Tuning a nanobody against a lasso peptide biosynthesis B2 protein

A glutamate sits on a loop of the lasso peptide biosynthesis B2 protein from Microbulbifer elongatus, putting a negative charge beside a patch of hydrophobic side chains. This is where our 113-residue nanobody is modeled to dock. All structures here are computed, so every effect on binding is a prediction, not a measurement.

Target: MTWLRDGQPRGRPQFKIVDIYRFFVSVGYAVLSKRLLHFRKIVSLADKSRKSAPPAGSVSIESLAALVRIFDWLRPFAFKKTDECFLYCWALSRFLGKYGIYPSWVFAVQEQPFAAHCWLQHESYVLTDIPFNLRRMTPILVI

Starting nanobody: DVQLQASGGGSVQAGGSLRLSCVASQNILKFIYLGWYRQVPGSQRERVALIFIDTIRYAGSVEGRFTISRDNAKNSIYLQMNNLKPEDSAVYYCRAADKESYWGQGTQVTVSS

Folding the sequences together gives this model.
Amino acid sequence: MTWLRDGQPRGRPQFKIVDIYRFFVSVGYAVLSKRLLHFRKIVSLADKSRKSAPPAGSVSIESLAALVRIFDWLRPFAFKKTDECFLYCWALSRFLGKYGIYPSWVFAVQEQPFAAHCWLQHESYVLTDIPFNLRRMTPILVI
Amino acid sequence: DVQLQASGGGSVQAGGSLRLSCVASQNILKFIYLGWYRQVPGSQRERVALIFIDTIRYAGSVEGRFTISRDNAKNSIYLQMNNLKPEDSAVYYCRAADKESYWGQGTQVTVSS
């Protein structure tokens, strides 16, 4: 597994106005649905969206990384940084869906000490985490 | 302040069956992780079965013989143990977790040859 953002520029990403619009619509939907729905329903919705997605066109890793940079740059304006991986993954999955990109959502556990964690993944690239930090995690659900 | 009460242990001959129960003091749907663990004195506690959201996994040594389930209406988790072997003898603990992890008090299972 490789960190998608490894070696990327650290500066401000290039935005289009549509990216800002798509960001806030996606985050608004994610925050509202997390408040109103049980987490099991959200997981079901994510699974259905990915399974219903049209066949993916070619997606360059550079383009995907640029979108994740935009999301991460805009995120502090919408919700505080949190240890809650669930909201982050859900919101990012909604955002990438606006561009026709449907990464896998991996749920995993660690026993010593106990922890549950989730992340988004496209092929061998981890979108949301440094892979070294996941080395003790055992995946138990992929959607 | 979550309490888990485990029961259903006992003594049984090899090849026999037992059903363990674990009753939670809160709505069981709140927990993303439900599990059964076992421990032999002097050894580490090992995971036997789990439910993560709606996904079920088993340890290789019990797959095909044990079944984990839940009853949301009774706030209960079960472990059906069939074709028991002497090496299954242990104290069995239920576990429920969301951000924090909670354990039952344990129930002894003894399988004689």

Numbering is sequential along each chain, with no antibody scheme. The target's glutamate, Glu111, meets the nanobody's Tyr37, Arg47 and Arg95. The nanobody's CDR2 loop lies across the target's strand residues Phe107, Val109 and Ile140 and reaches its helix at Phe39 and Arg40. Each mutant is made from the current lead, initially the starting nanobody, and compared with it.

We begin with Y33V/F52I/R95E/K99N. Tyr33 in CDR1 rests on the target's Val109 and Phe114, and Phe52 in CDR2 on its Phe107, Val109 and Ile140. In CDR3, Arg95 pairs with Glu111 and touches Phe114, while Lys99 has no steady partner. Predicted affinity decreases sharply, and no reliable pose emerges. Removing two rings and placing an acid near Glu111 are both plausible causes.

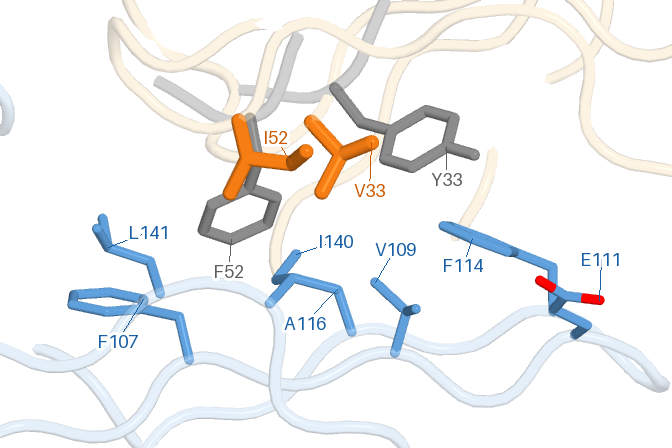
F52I and Y33V near the target's Phe107, Val109 and Phe114, with old side chains gray, new ones orange and target residues blue. Each close-up shows one of several predicted models, with close polar atoms joined by dashes; the text follows the consensus of the predictions, so the two can differ.

L29D/F52V/I53Y/D54Y changes Phe52 and its neighbors: Ile53 lies against the target's Phe39 and Arg40, and Asp54 forms a salt bridge with Arg40. Leu29 in CDR1 only grazes that region. The mutant is predicted to be strongly affinity-lowering, without a dependable pose. Shrinking one side chain while enlarging the next two may spoil CDR2's fit.

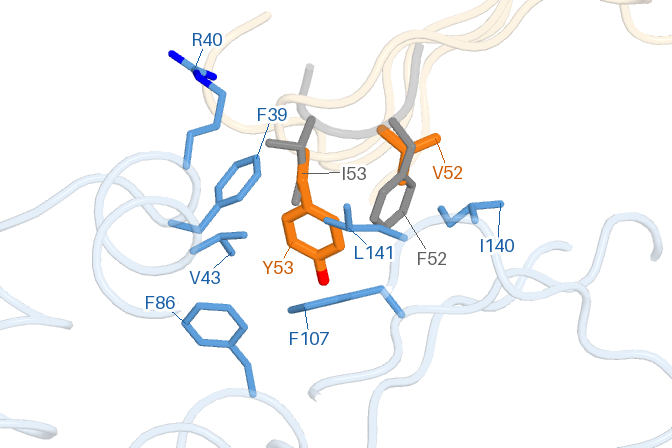
I53Y and F52V with the target's Phe39, Arg40 and Phe107.

L29V/I32P alters Leu29 and Ile32, which leans on the target's Phe39. The result is a weaker predicted binder than the current lead. Pro32 still reaches Phe39, but the nanobody's Tyr33 trades Phe114 for Ile140, and its Phe52 trades Val109 for Leu141. Proline's constrained backbone may shift both rings, though it is not tested alone.

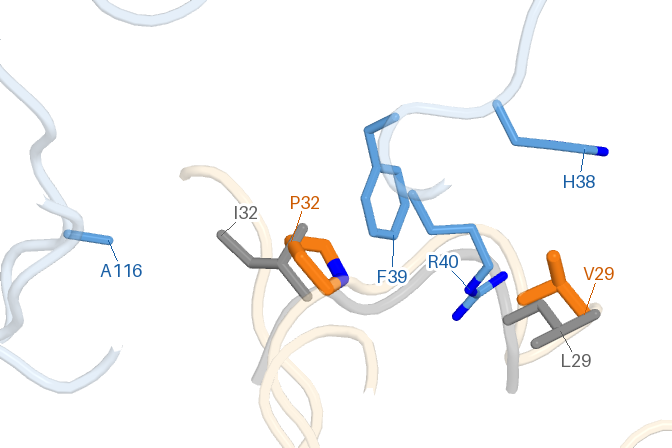
L29V and I32P beside the target's His38, Phe39 and Arg40.

I32T/Y33A/F52Y/D54T touches the contacts with the target's Phe39, Val109, Phe114 and Arg40, among others. Modeled binding deteriorates greatly, and the pose becomes uncertain. Alanine cannot fill a tyrosine's space, and Tyr52 brings a hydroxyl to a greasy surface, but the four effects cannot be separated.

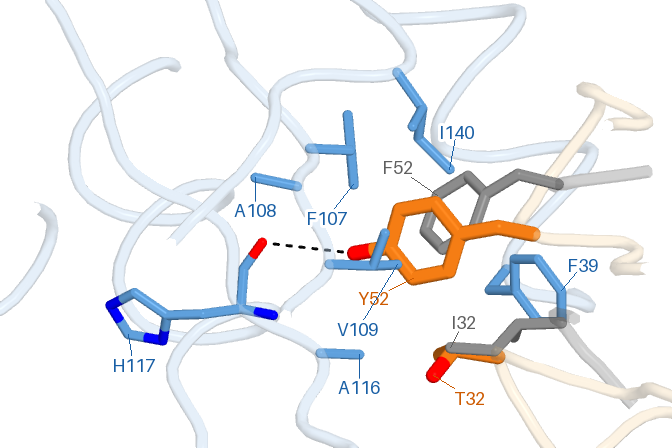
F52Y and I32T near the target's Phe39, Phe107 and Val109.

L29M/D98R pairs the lightly engaged Leu29 with CDR3's Asp98, which has no steady contact. Affinity is estimated to be higher, and this becomes the current lead. Met29 lies against the target's Arg40, Arg98 against its Phe39, and the nanobody's Phe52 adds Leu141. Longer side chains probably help by reaching the helix, though either could be responsible.

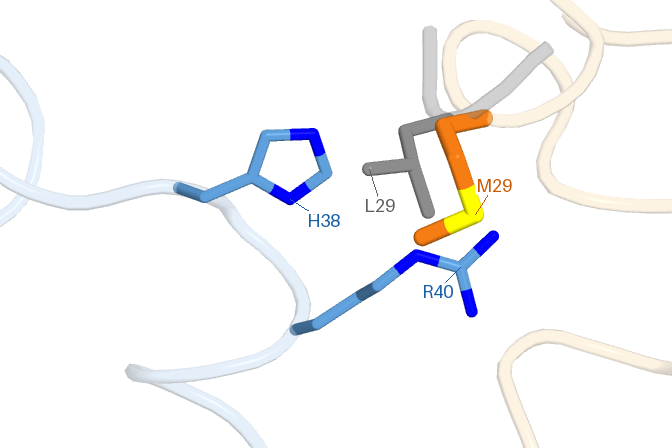
L29M beside the target's His38 and Arg40.

F52L/R95Y replaces the ring over the target's strands and one partner of its Glu111. The computed verdict is detrimental. Leu52 keeps three hydrophobic partners but loses Val109, and Tyr95 merely brushes Ala116. The nanobody's Tyr37 also loses its hydrogen bond to Glu111, so new contacts elsewhere apparently fail to repay a less well-paired glutamate.

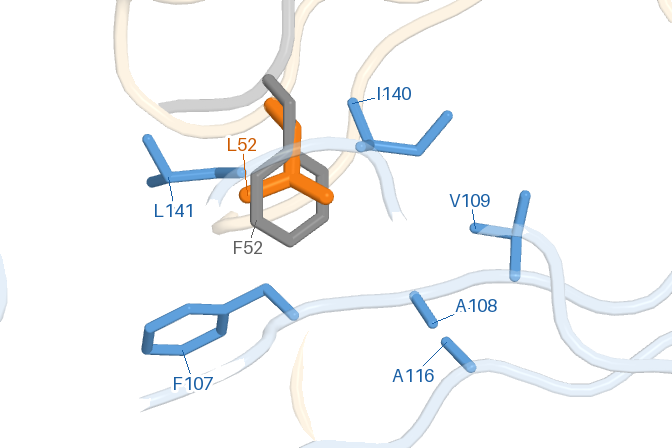
F52L against the target's Phe107, Val109, Ile140 and Leu141.

D54T, on its own, replaces the aspartate paired with the target's Arg40. Predicted affinity increases, and the mutation is carried forward. Thr54 nestles against Arg40 and Val43, and the nanobody's Ile53 and Thr55 pick up Leu141, although its Met29, Leu50 and Arg98 each lose a contact. Exposed salt bridges often earn little, and packing seems worth more here.

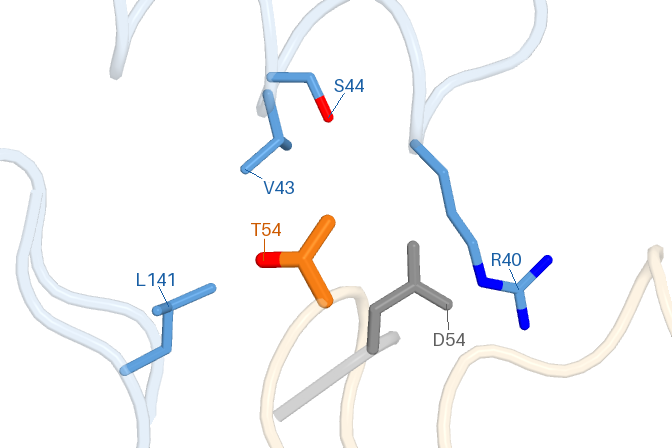
D54T among the target's Arg40, Val43, Ser44 and Leu141.

In T55H/R57H/K99S/S101L, CDR2's Thr55 starts on the target's Leu141 and Arg57 hydrogen-bonds to the backbone of its Ile140. In CDR3, Ser101 rests on Phe114 and Lys99 skims it. The mutant is predicted to be strongly affinity-lowering, with no settled pose. Larger side chains at 55 and 101 may crowd the interface.

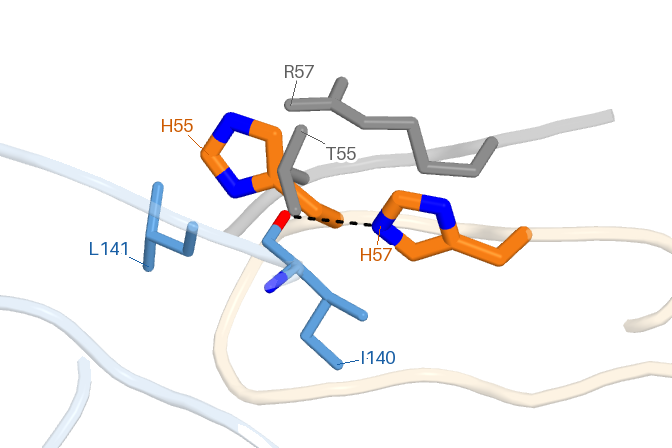
T55H and R57H beside the target's Ile140 and Leu141.

Y33R/R57Y changes Arg57 again, along with Tyr33, which now hydrogen-bonds to the target's Glu111 as well as covering Val109 and Phe114. It is a much weaker predicted binder and cannot be placed reliably. Arginine might seem to suit the glutamate, but it is probably a poor substitute for the ring.

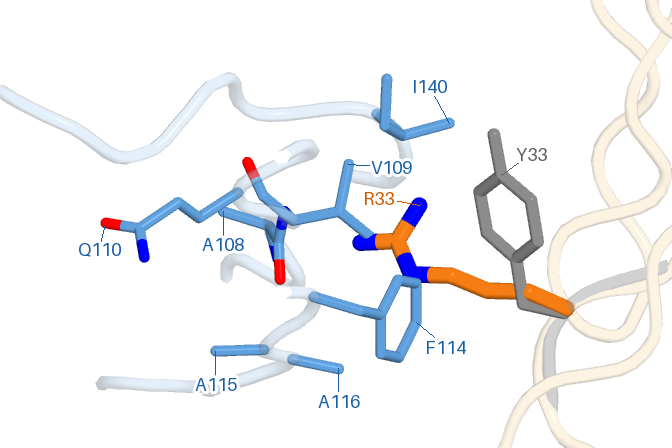
Y33R, laid onto the current lead's pose, near the target's Val109 and Phe114.

L50I/T54I/I56T/E100N includes Thr54, on the target's Arg40 and Val43, and Leu50, which grazes its Ile140. Ile56 and Glu100 have no steady partners. Modeled binding improves, and all four mutations join the current lead. Ile54 spans Arg40, Val43, Ser44, Asp47 and Leu141, though the nanobody's Ile53 loses a backbone hydrogen bond to Arg40. The other three gain no contacts, so better filling between helix and strand is a likely, but unisolated, explanation.

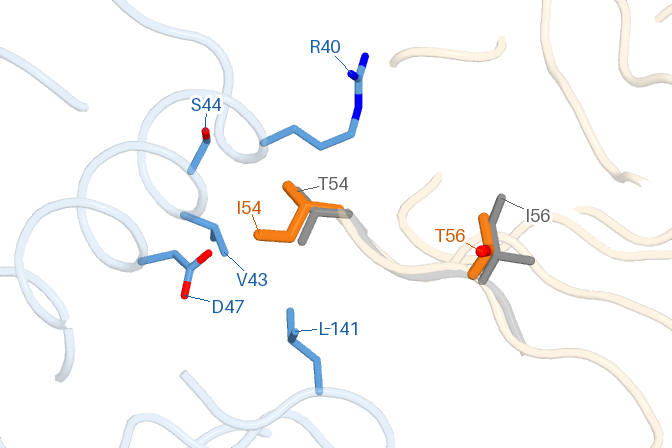
T54I and I56T with the target's Arg40, Val43, Ser44, Asp47 and Leu141.

Y33N/I54T swaps the ring on the target's Val109 and Phe114 and the isoleucine along its helix. Affinity is estimated to be far lower, with no trustworthy pose. Thr54 served in an earlier lead, which puts more suspicion on the small, polar Asn33.

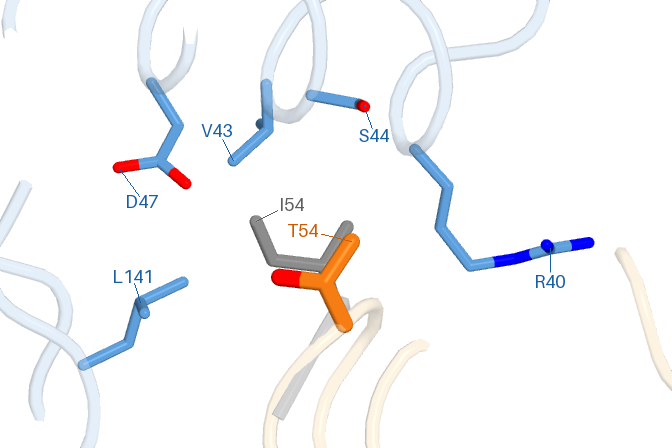
I54T, laid onto the current lead's pose, beside the target's Arg40, Val43 and Leu141.

F52I/S101V changes the residue over the target's strands and the serine on its Phe114. The computed verdict is strongly detrimental, and the pose is unresolved. Both newcomers are hydrophobic, but their branched shapes may fit poorly where a flat ring and a small serine sat.

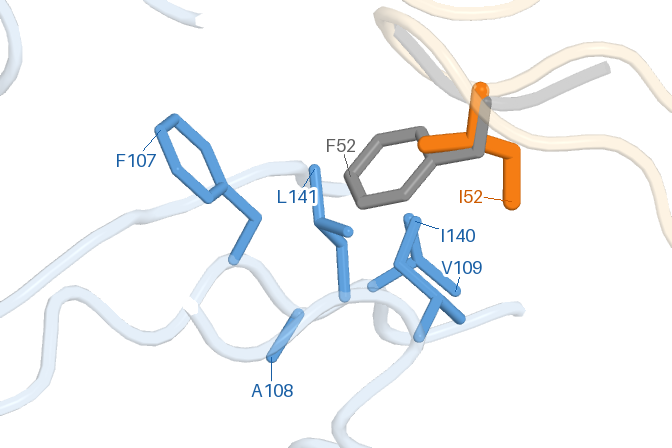
F52I against the target's Phe107, Val109, Ile140 and Leu141.

R95K/R98V replaces Arg95, which grips both the side chain and backbone of the target's Glu111, and Arg98, now only skimming its Phe39 and Phe114. Predicted affinity decreases sharply. The nanobody shifts: Lys95 lies on Phe114, Val98 meets Asp83 and Ala116, and Tyr33 leaves Val109. Lysine keeps the charge but may be unable to reproduce arginine's hydrogen bonding.

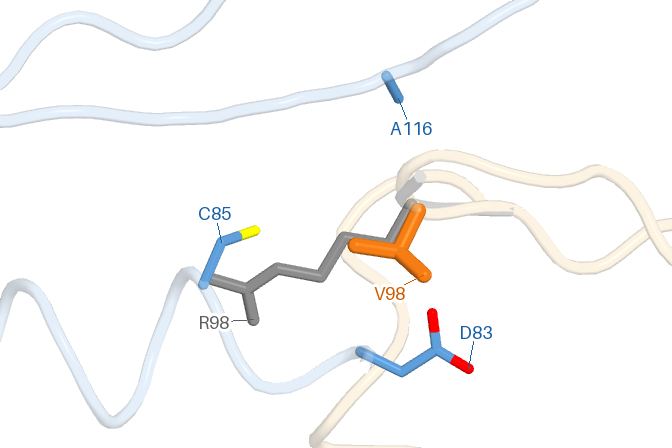
R98V near the target's Asp83 and Ala116, with the old binder laid onto the new pose.

R57W changes only the arginine that hydrogen-bonds to the backbone of the target's Ile140. It is predicted to be affinity-lowering. Trp57 makes just glancing contact with Ile140, so either the lost bond or the added bulk could be the cost.

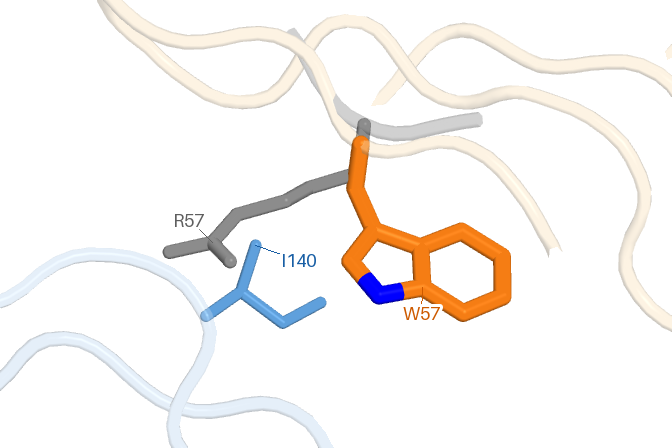
R57W beside the target's Ile140.

Y33L/R95I replaces two hydrogen-bonding partners of the target's Glu111, one of which also covers its Val109 and Phe114. This is a much weaker predicted binder. Both new side chains settle on Phe114 alone, suggesting that hydrophobic contact cannot make up for abandoning the glutamate and Val109.

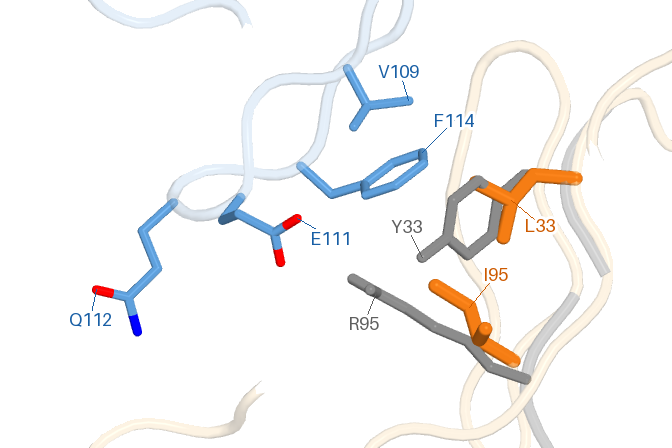
Y33L and R95I with the target's Val109, Glu111 and Phe114.

R57V returns to the arginine bonded to the target's Ile140. Modeled binding remains comparable, and the current lead stays. Val57 also loses the bond and only brushes Ile140. The bond therefore looks dispensable, and tryptophan's problem may be its size.

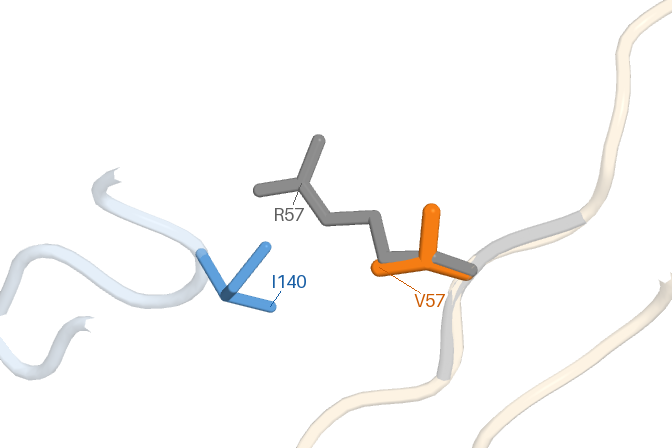
R57V beside the target's Ile140.

M29L/I50L/I54D/N100E restores four starting residues. Met29 currently holds the target's His38 and Ile54 lines its helix, while Ile50 and Asn100 make little or no contact. Affinity is estimated to be far lower. Asp54 regains the Arg40 salt bridge but gives up the wider packing, Leu29 loosens from His38, and the nanobody's Ile53 and Thr55 lose Val43 and Leu141, respectively. This again fits packing outweighing charge at 54.

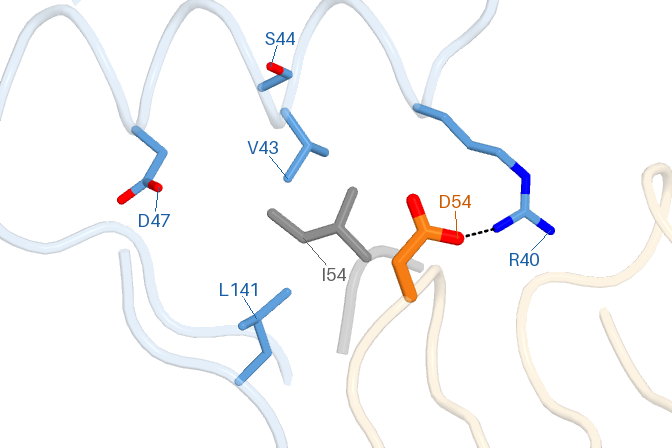
I54D among the target's Arg40, Val43, Ser44, Asp47 and Leu141.

F52L/S101L revisits the contacts with the target's strands and its Phe114. The computed verdict is strongly detrimental, with no credible pose. Leu52 did dock in an earlier mutant, so crowding by Leu101 may contribute, although the backgrounds differ.

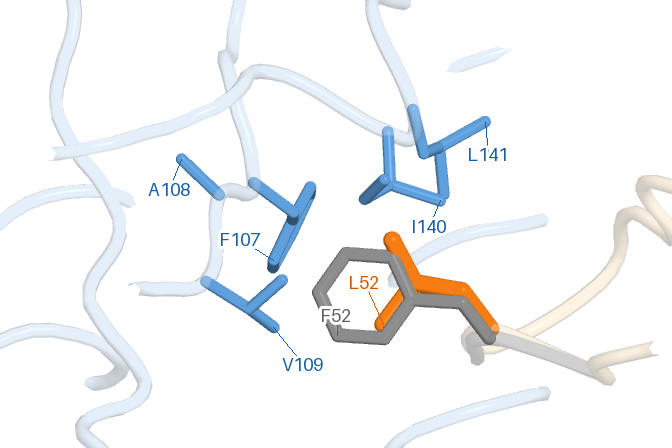
F52L near the target's Phe107, Val109, Ile140 and Leu141.

The best design overall carries L29M/L50I/D54I/I56T/D98R/E100N. It is predicted to bind far better than the starting nanobody, with a confidently modeled interface.

Final nanobody: DVQLQASGGGSVQAGGSLRLSCVASQNIMKFIYLGWYRQVPGSQRERVAIIFIITTRYAGSVEGRFTISRDNAKNSIYLQMNNLKPEDSAVYYCRAARKNSYWGQGTQVTVSS

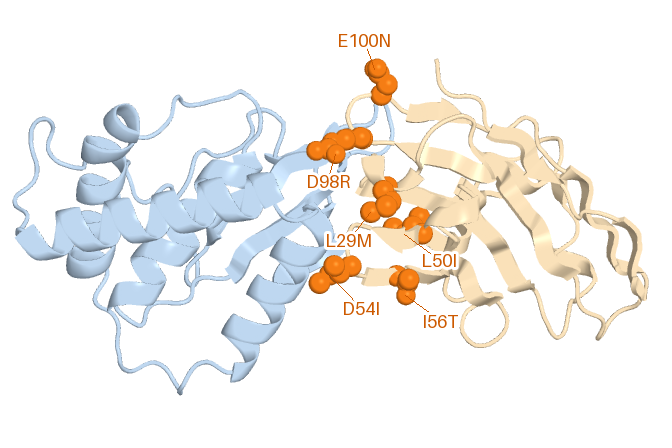
The final complex, with the target pale blue, the nanobody pale orange and side chains that differ from the start as orange spheres.

The predictions favor a binder that covers the target's hydrophobic strands while satisfying its Glu111. On the nanobody, that means keeping Phe52 over the strands, Tyr33 across Val109 and Phe114, and Tyr37, Arg47 and Arg95 around the glutamate. Every mutant that changes 33, 52 or 95 fares worse, though always with other mutations alongside.

Along the target's helix, the models prefer packing to a salt bridge with Arg40. They favor an uncharged, branched side chain at nanobody position 54, with isoleucine in the best design, supported by Ile32, Ile53 and Met29. Position 57 accepts arginine or valine. The things to avoid appear to be aspartate at 54, tryptophan at 57, loss of the rings at 33 and 52 or the arginine at 95 and, more tentatively, anything larger than serine at 101.